The starting design is a 112-residue nanobody that sets all three of its CDR loops, and part of its framework, against the pilus assembly protein PilZ from Betaproteobacteria. All structures and binding outcomes here are predictions from modeled complexes, not measurements.

Target sequence: MSGNILKVGFSNKNELAKAYIKQFKNGGIFVLDNHTLELGDEVFLIISLPEGNEPLAISGKVFWVSPSSAVGYRAGIGVQFNADRAGQDARSRIEVMLGGLLQNNMLEYYTF

Starting binder sequence: EVQLVESGGGLVQAGGSLRLSCVASGITLSDYPFAWYRQPPGNERDWVATIDKSRTLYADSVKGRFTVSRDNAKNTLYLQMNSLEPEDTATYYCWDFQANIWGQGTLVTVSS

The predicted pose of the binder on its target:
Amino acid sequence: MSGNILKVGFSNKNELAKAYIKQFKNGGIFVLDNHTLELGDEVFLIISLPEGNEPLAISGKVFWVSPSSAVGYRAGIGVQFNADRAGQDARSRIEVMLGGLLQNNMLEYYTF
Amino acid sequence: EVQLVESGGGLVQAGGSLRLSCVASGITLSDYPFAWYRQPPGNERDWVATIDKSRTLYADSVKGRFTVSRDNAKNTLYLQMNSLEPEDTATYYCWDFQANIWGQGTLVTVSS
């Protein structure tokens, strides 16, 4: 393996909310674009949060692969955070930051 | 609009087998990933398995006993459950992550 490091950044809370996957047991992040990663692959995420000073560095596993051929859907992968301390802390920090955005039936939830 | 309809649930004796179906409409199953979740009585929904075009990933609690497959001609996702245990008792759902759509669920009761 060439090291499965994924760097992803979010400029504002709305963009983070679009990518956050609350339905994953330990929380997760959808990484856009067509990657070579496959379901079950282990990854290391470096996540730059809005207004954050230091990126989150966490281990995760690919739990979702959306193909580029799906009409109307975004190509990308869903990465579930591991159930370790770093993953739990990241989940907590993201969910606190997003707050009410997690509960809204806004446009981004309709398309996601 | 995407719709998912689960069926095939029922009462089964421990050690038995059951096959669940999830019929999709409004989306073509071929390359698109889907997941099975289950909700035991009085508990939260818990992930069971995810399938995409090339791989299937299973929860440790069901690995070796459950198999996910799909029939693209019938636009149907299957969950074959073998060696059932009372702990498998739950309402089973299929789930489309990007449309955020759940089916109505089908109840599986495993008696000891």

Residues are numbered sequentially along each chain, not by an antibody scheme. The binder's Tyr32, Pro33, Thr50, Trp95 and Phe97 gather around the target's Trp64, and its Trp47 and Leu57 cover the target's Phe63. To one side, the binder's Arg55 forms salt bridges with the target's Glu38 and Asp41. Each step makes swaps in the binder's best version so far, called the working design.

The first step pairs Ile27Phe in CDR1 with Phe97Lys in CDR3, and the variant's predicted affinity is far lower than that of the start. Ile27 lies against the target's Tyr73, and Phe97 among the target's Ile21, Phe30 and Trp64. The variant cannot be placed reliably, but a charge among those nonpolar side chains is a likely cost.

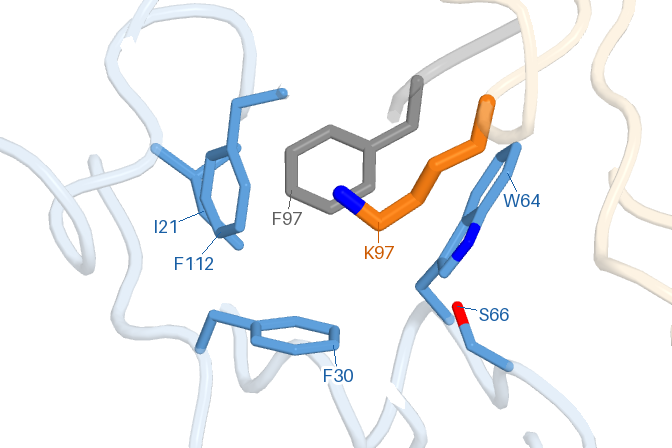
Phe97Lys, laid onto the earlier pose near the target's Ile21, Phe30 and Trp64, with the old side chain gray, the new one orange and target residues blue. Each close-up shows one of several predicted models, with close polar atoms joined by dashes; a bond that most other predictions lack is treated as absent in the text.

Given Arg55Lys in CDR2 and Gln98Val in CDR3, predicted binding drops sharply. Besides its salt bridges, Arg55 hydrogen-bonds to the backbone of the target's Leu39, while Gln98 bonds to the target's Ser66 and the backbones of Arg74 and Phe112. No dependable pose emerges. Lysine keeps the charge but lacks arginine's broad array of donors, and valine's side chain cannot hydrogen-bond at all.

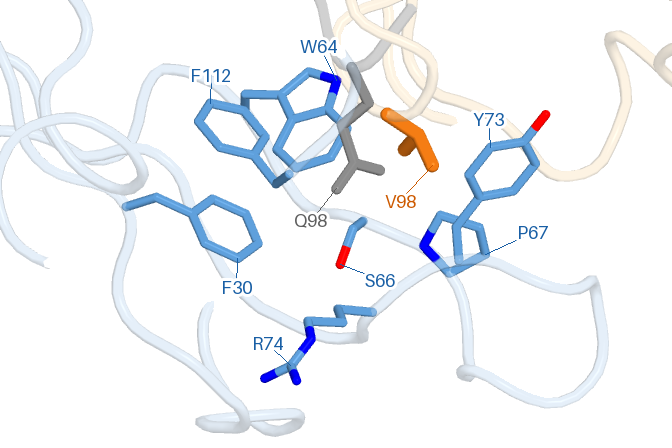
Gln98Val, with the target's Ser66, Tyr73, Arg74 and Phe112.

Where Pro33Ser and Asn100Asp are made, modeled affinity slips. Pro33 in CDR1 rests on the target's Trp64 and Val65, and Asn100 in CDR3 hydrogen-bonds to the target's Gln23. The variant's placement is uncertain, though serine gives up both the nonpolar ring and the backbone restraint of proline.

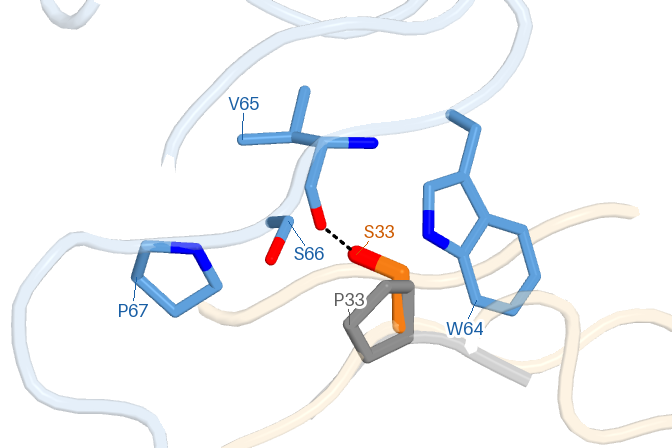
Pro33Ser, with the target's Trp64 and Val65.

The variant with Pro33Val and Arg55Phe has a much lower predicted affinity than the working design, and no trustworthy pose. Valine keeps position 33 nonpolar but changes its shape. Phenylalanine at 55 has nothing to offer the target's Glu38 and Asp41 in place of the salt bridges, which may be the heavier loss.

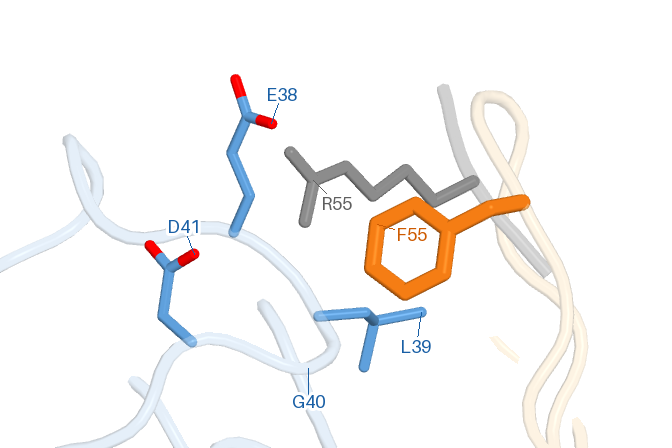
Arg55Phe, with the target's Glu38, Leu39 and Asp41.

With Asp31Ser in CDR1 and Ala99Gln in CDR3, binding is predicted to fall. Asp31 only grazes the target's Pro67, and Ala99 the target's Tyr73 and Phe112. Such faint contacts do not explain the result, and the variant's own pose is unresolved.

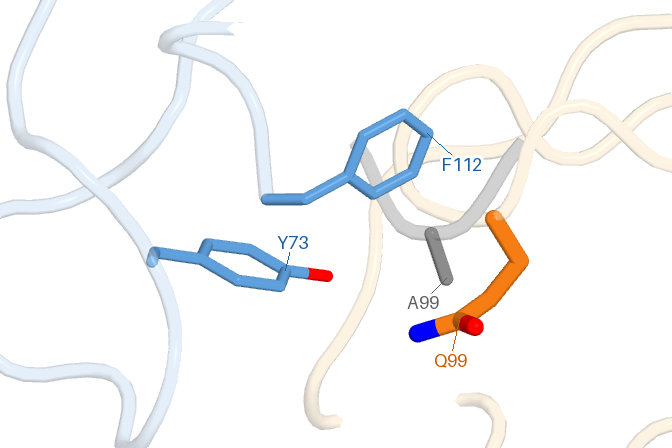
Ala99Gln, with the target's Tyr73 and Phe112.

When Tyr32Asn accompanies Pro33Gly, computed affinity declines. Tyr32 spans the target's Trp64, Ala70 and Tyr73, so both swaps take a ring away from Trp64. The model finds no secure placement, perhaps because the smaller residues cover less surface and glycine loosens the loop.

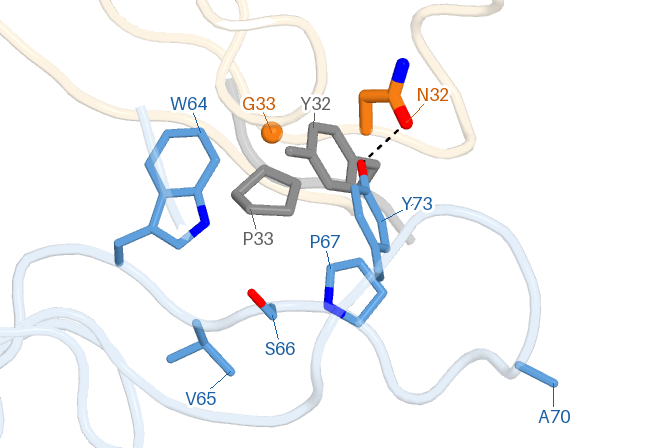
Tyr32Asn and Pro33Gly, with the target's Trp64, Val65, Ala70 and Tyr73.

For Tyr32Arg with Ala35Tyr, both in CDR1, predicted affinity is far higher than the working design's. Arg32 keeps contact with the target's Trp64 and exchanges Ala70 and Tyr73 for Pro67. Where Ala35 only brushed Trp64, Tyr35 presses against both Phe63 and Trp64 and hydrogen-bonds to the Phe63 backbone. Tyrosine seems well suited here, with a ring for the aromatic pair and a hydroxyl for the strand that carries them.

The pose shifts too. The binder's Phe97 reaches the target's Phe24 and its Gln98 reaches Trp64, while Thr50 and Trp95 leave Trp64 and Leu57 leaves Phe63. The credit cannot be divided between the swaps, and both enter the working design.

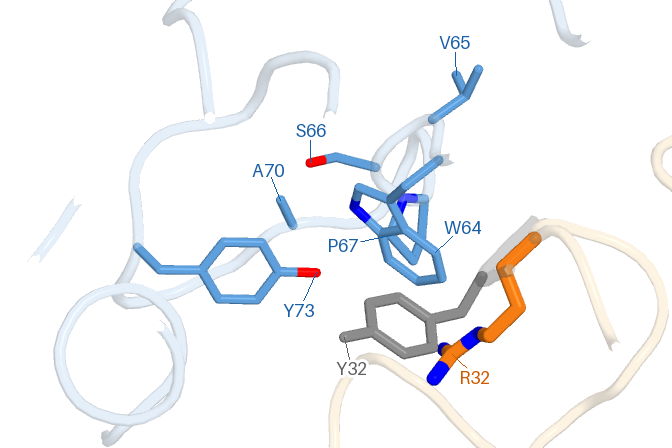
Tyr32Arg, with the target's Trp64, Pro67, Ala70 and Tyr73.

Given Arg55Asn and Trp95Leu, predicted binding drops steeply, and the complex cannot be modeled with confidence. Asparagine is neutral and probably too short to stand in for arginine between the target's Glu38 and Asp41. Leucine offers less surface than Trp95, which lies in CDR3 against the target's Gln23 and Phe24.

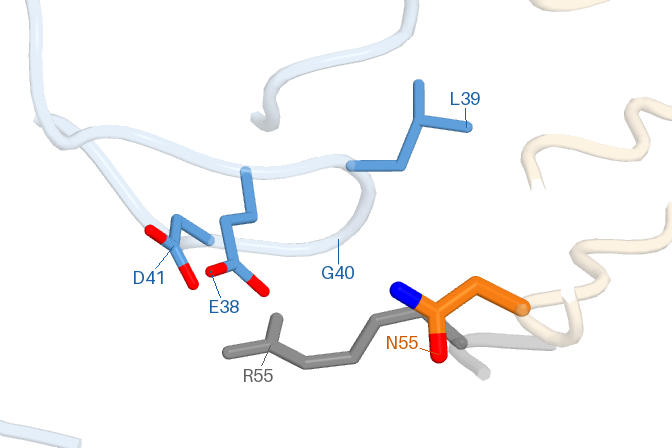
Arg55Asn, with the target's Glu38, Leu39 and Asp41.

Where Phe97Val and Asn100Val are made, expected affinity falls a long way. Phe97 now sits among the target's Ile21, Phe24 and Trp64, and Asn100 lies against the target's Gln23. The new pose is uncertain, but a short, branched valine at 97 may fail to reach across that hydrophobic cluster.

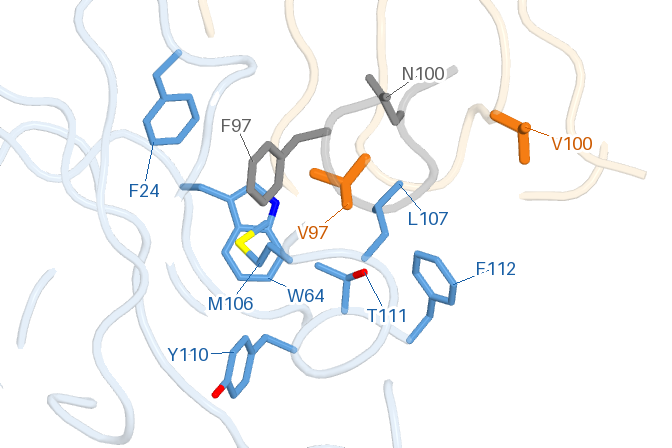
Phe97Val and Asn100Val, with the target's Phe24, Trp64 and Phe112.

The variant carrying Asp52Gly in CDR2 and Gln98Pro has a higher predicted affinity than the working design. Pro98 gives up glutamine's hydrogen bond to the target's Tyr73 but lies against both Tyr73 and Trp64, and it may also stiffen CDR3. Gly52 hardly meets the target's Leu39, which Asp52 leaned on, though removing an acid near this acidic patch could help. The binder's Arg32 also loses its contact with Pro67, and Arg55 its nonpolar contact with Leu39. The contacts alone give no clear account of the gain, and both swaps are kept.

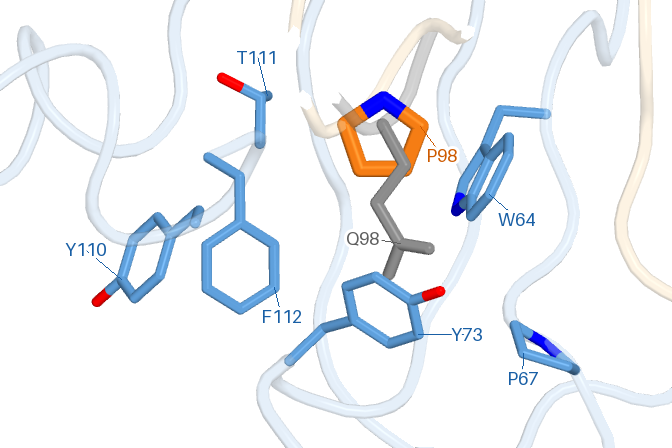
Gln98Pro, with the target's Trp64, Tyr73 and Phe112.

With Pro33Glu and Tyr35Phe, modeled binding weakens greatly. Phe35 still covers the target's Phe63 and Trp64 but has no hydroxyl for the Phe63 backbone. Glu33 gains a hydrogen bond to the backbone of the target's Val65, yet loses proline's snug contact with that residue and brings a charge beside Leu39 and Trp64. The binder's Arg32 also comes off Trp64. The new bond apparently does not repay these losses.

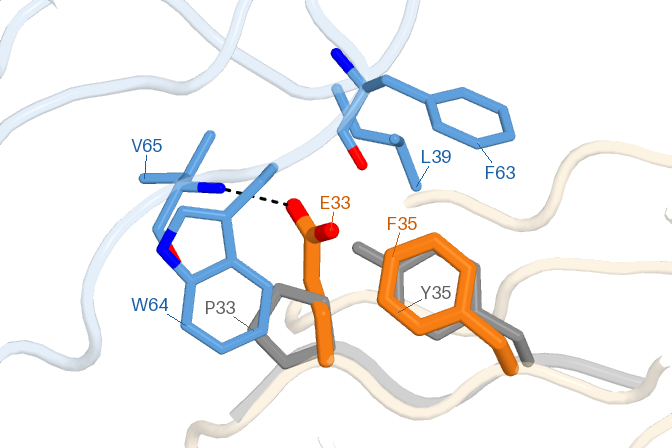
Pro33Glu and Tyr35Phe, with the target's Leu39, Phe63, Trp64 and Val65.

When Asp31Asn joins Phe97Tyr, predicted affinity sinks markedly. In the working design, Asp31 has settled against the target's Pro67 and hydrogen-bonds to both the side chain and backbone of Ser68. Asn31 loses those bonds and only skims Pro67. Tyr97 keeps phenylalanine's contacts and adds a hydrogen bond to the target's Thr111. The visible damage is thus at 31, although a hydroxyl in a hydrophobic site may carry a cost of its own.

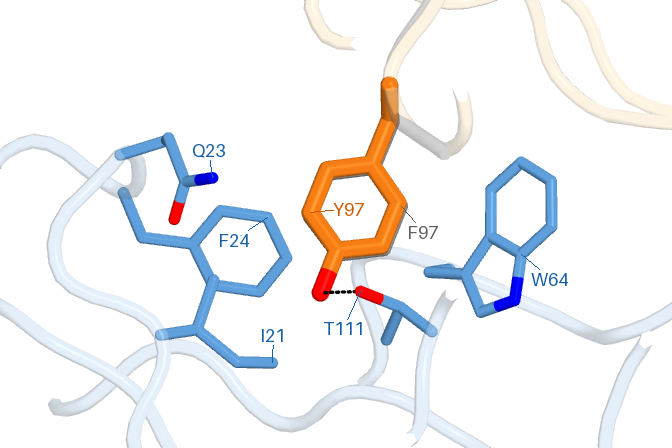
Phe97Tyr, with the target's Ile21, Phe24, Trp64 and Thr111.

For Phe97Met with Asn100Asp, predicted affinity is higher than the working design's. Met97 retains the target's Ile21, Phe24 and Trp64, lets go of Thr111, and gains Gln23, to which its backbone hydrogen-bonds. A long, flexible, nonpolar chain may fit this site more easily than a ring. Asp100, like the asparagine it replaces, is only just in touch with Gln23, so the contacts point toward methionine without isolating it. Elsewhere, the binder's Arg32 regains Pro67 and Trp95 leaves Phe24. Both swaps carry forward.

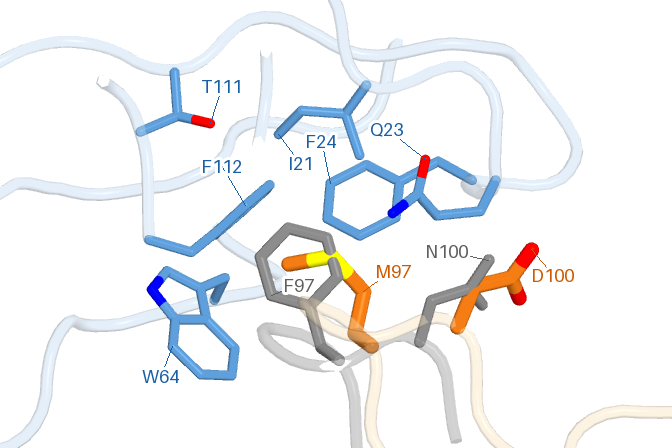
Phe97Met and Asn100Asp, with the target's Ile21, Gln23, Phe24 and Trp64.

Given Asp31Thr and Pro98Asn, computed binding drops substantially. Thr31, like Asn31 before it, loses the hydrogen bonds to the target's Ser68, suggesting that a carboxylate suits this loop. Pro98 now lies between the target's Trp64 and Phe112, and Asn98 keeps only Phe112. The neighboring Met97 loses its hold on Gln23, as might happen if proline sets the shape of CDR3. A new contact between the binder's Pro33 and the target's Leu39 does not appear to compensate.

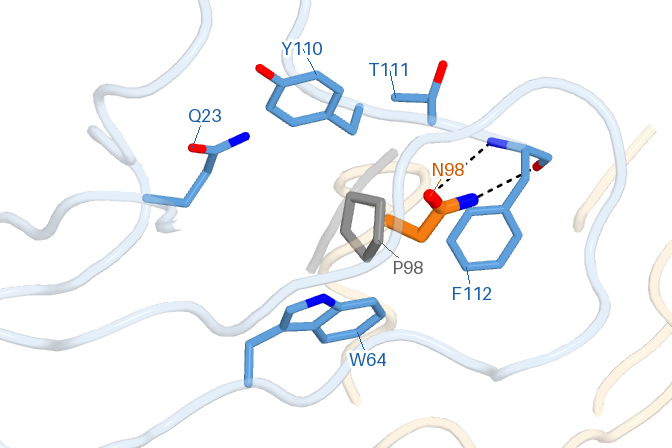
Pro98Asn, with the target's Gln23, Trp64 and Phe112.

Where Tyr35Ala is combined with Lys53Gly in CDR2, predicted affinity plunges and no reliable pose remains. Alanine removes both the ring that covers the target's Phe63 and Trp64 and the hydroxyl that bonds to the backbone. Lys53 is at the very edge of the target's Ser68, so position 35 is the likelier cause.

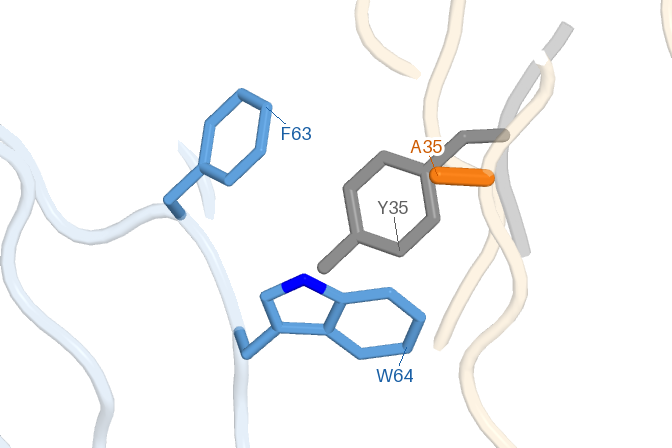
Tyr35Ala, with the target's Phe63 and Trp64.

The variant with Pro33Ser and Tyr35Ala has a far lower predicted affinity than the working design. Ala35 touches the target's Trp64 but loses Phe63 entirely, and Ser33 trades nonpolar contact with the target's Val65 for hydrogen bonds to its backbone. The pose shifts, restoring earlier contacts of the binder's Ile27, Thr50 and Trp95 with Tyr73, Trp64 and Phe24, respectively, but pulling Asp31 from Pro67 and Ser68. Tyr35 may therefore help to set the angle of the whole binder.

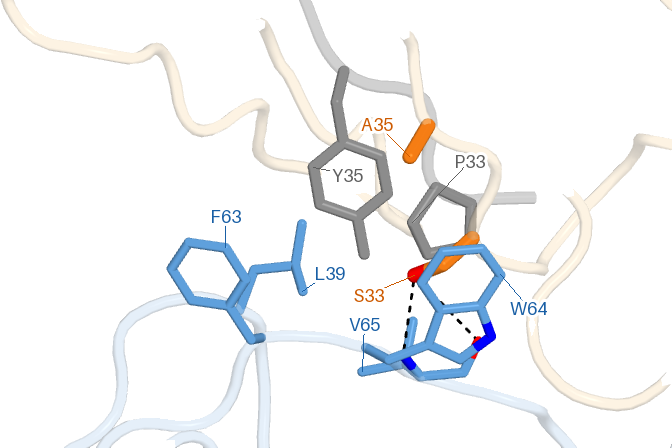
Pro33Ser and Tyr35Ala, with the target's Phe63, Trp64 and Val65.

With Arg32Phe and Pro33Ser, binding is expected to fall heavily. Phe32 keeps the target's Pro67 and reaches Tyr73 but leaves Trp64, while Ser33 makes only glancing contact with Leu39, Trp64 and Val65. The binder's Asp31 again loses Pro67 and Ser68, and Asp100 moves closer to the target's Gln23. The pattern suggests that positions 31 to 33 work as a unit.

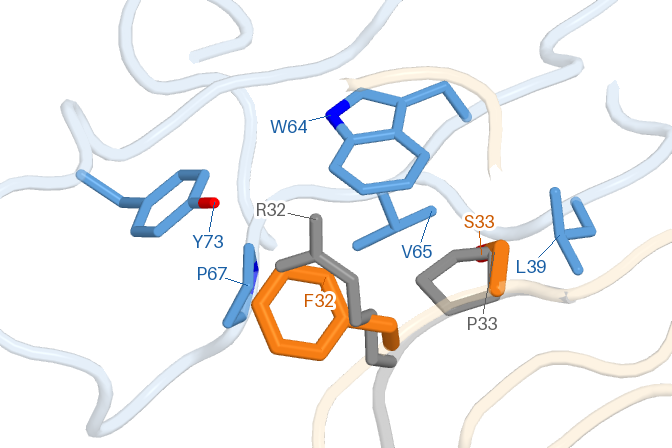
Arg32Phe and Pro33Ser, with the target's Trp64, Val65, Pro67 and Tyr73.

When Tyr35Thr and Lys53Tyr are made, modeled affinity drops severely, leaving the pose in doubt. Threonine has a hydroxyl but probably lacks the reach to bring it to the backbone of the target's Phe63, and it has no ring for Phe63 and Trp64. The bulky Tyr53 might also crowd the target's loop around Ser68.

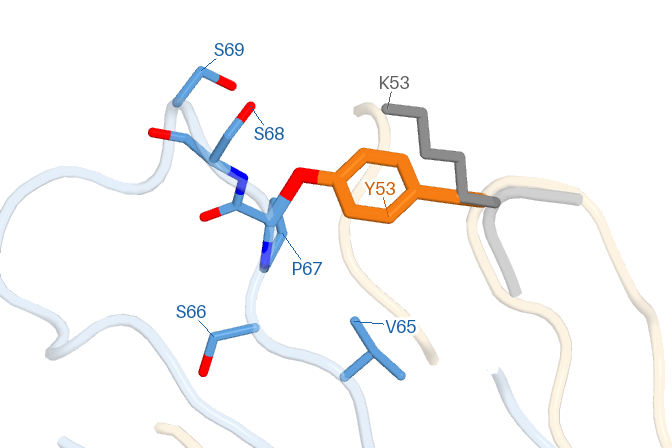
Lys53Tyr, with the target's Pro67, Ser68 and Ser69.

The best design overall carries Tyr32Arg, Ala35Tyr, Asp52Gly, Phe97Met, Gln98Pro and Asn100Asp. It is predicted to bind far more strongly than the start, and its interface is modeled with confidence.

Final binder sequence: EVQLVESGGGLVQAGGSLRLSCVASGITLSDRPFYWYRQPPGNERDWVATIGKSRTLYADSVKGRFTVSRDNAKNTLYLQMNSLEPEDTATYYCWDMPADIWGQGTLVTVSS

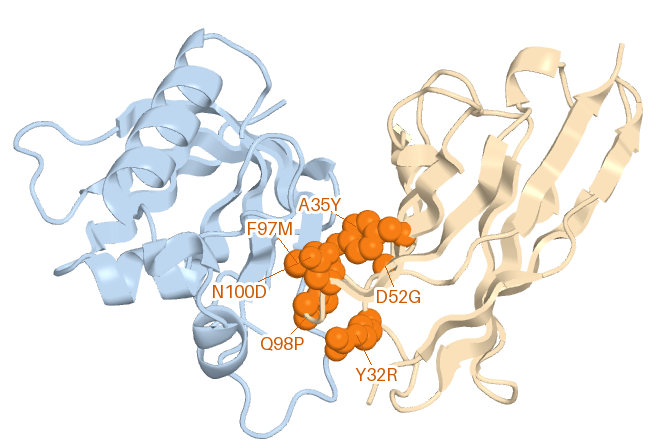
The whole final complex, with the target pale blue, the binder pale orange and side chains that differ from the start as orange spheres.

The predictions favor a binder that surrounds the target's Trp64 and Phe63, although the swaps all come in pairs and each residue's role is an inference. At binder position 35 they favor tyrosine, supplying both a ring and a hydrogen bond to the target backbone, with Arg32, Pro33 and the framework's Trp47 alongside. In CDR3 they favor a long, nonpolar methionine at 97 for the target's Ile21, Phe24 and Trp64, proline at 98 against Trp64 and Phe112, and Trp95 against Gln23. At the edges they favor aspartate at 31 for the target's Ser68 and arginine at 55 for Glu38, Asp41 and the Leu39 backbone. Gly52 and Asp100 belong to the best design but have no clear role in its contacts.

The predictions argue against replacing Pro33 or Arg55, shrinking Tyr35 or removing its hydroxyl, neutralizing Asp31, and placing a charged or short side chain at 97. They also give little reason to add a hydrogen bond if the established contacts around Trp64 and Ser68 are lost with it.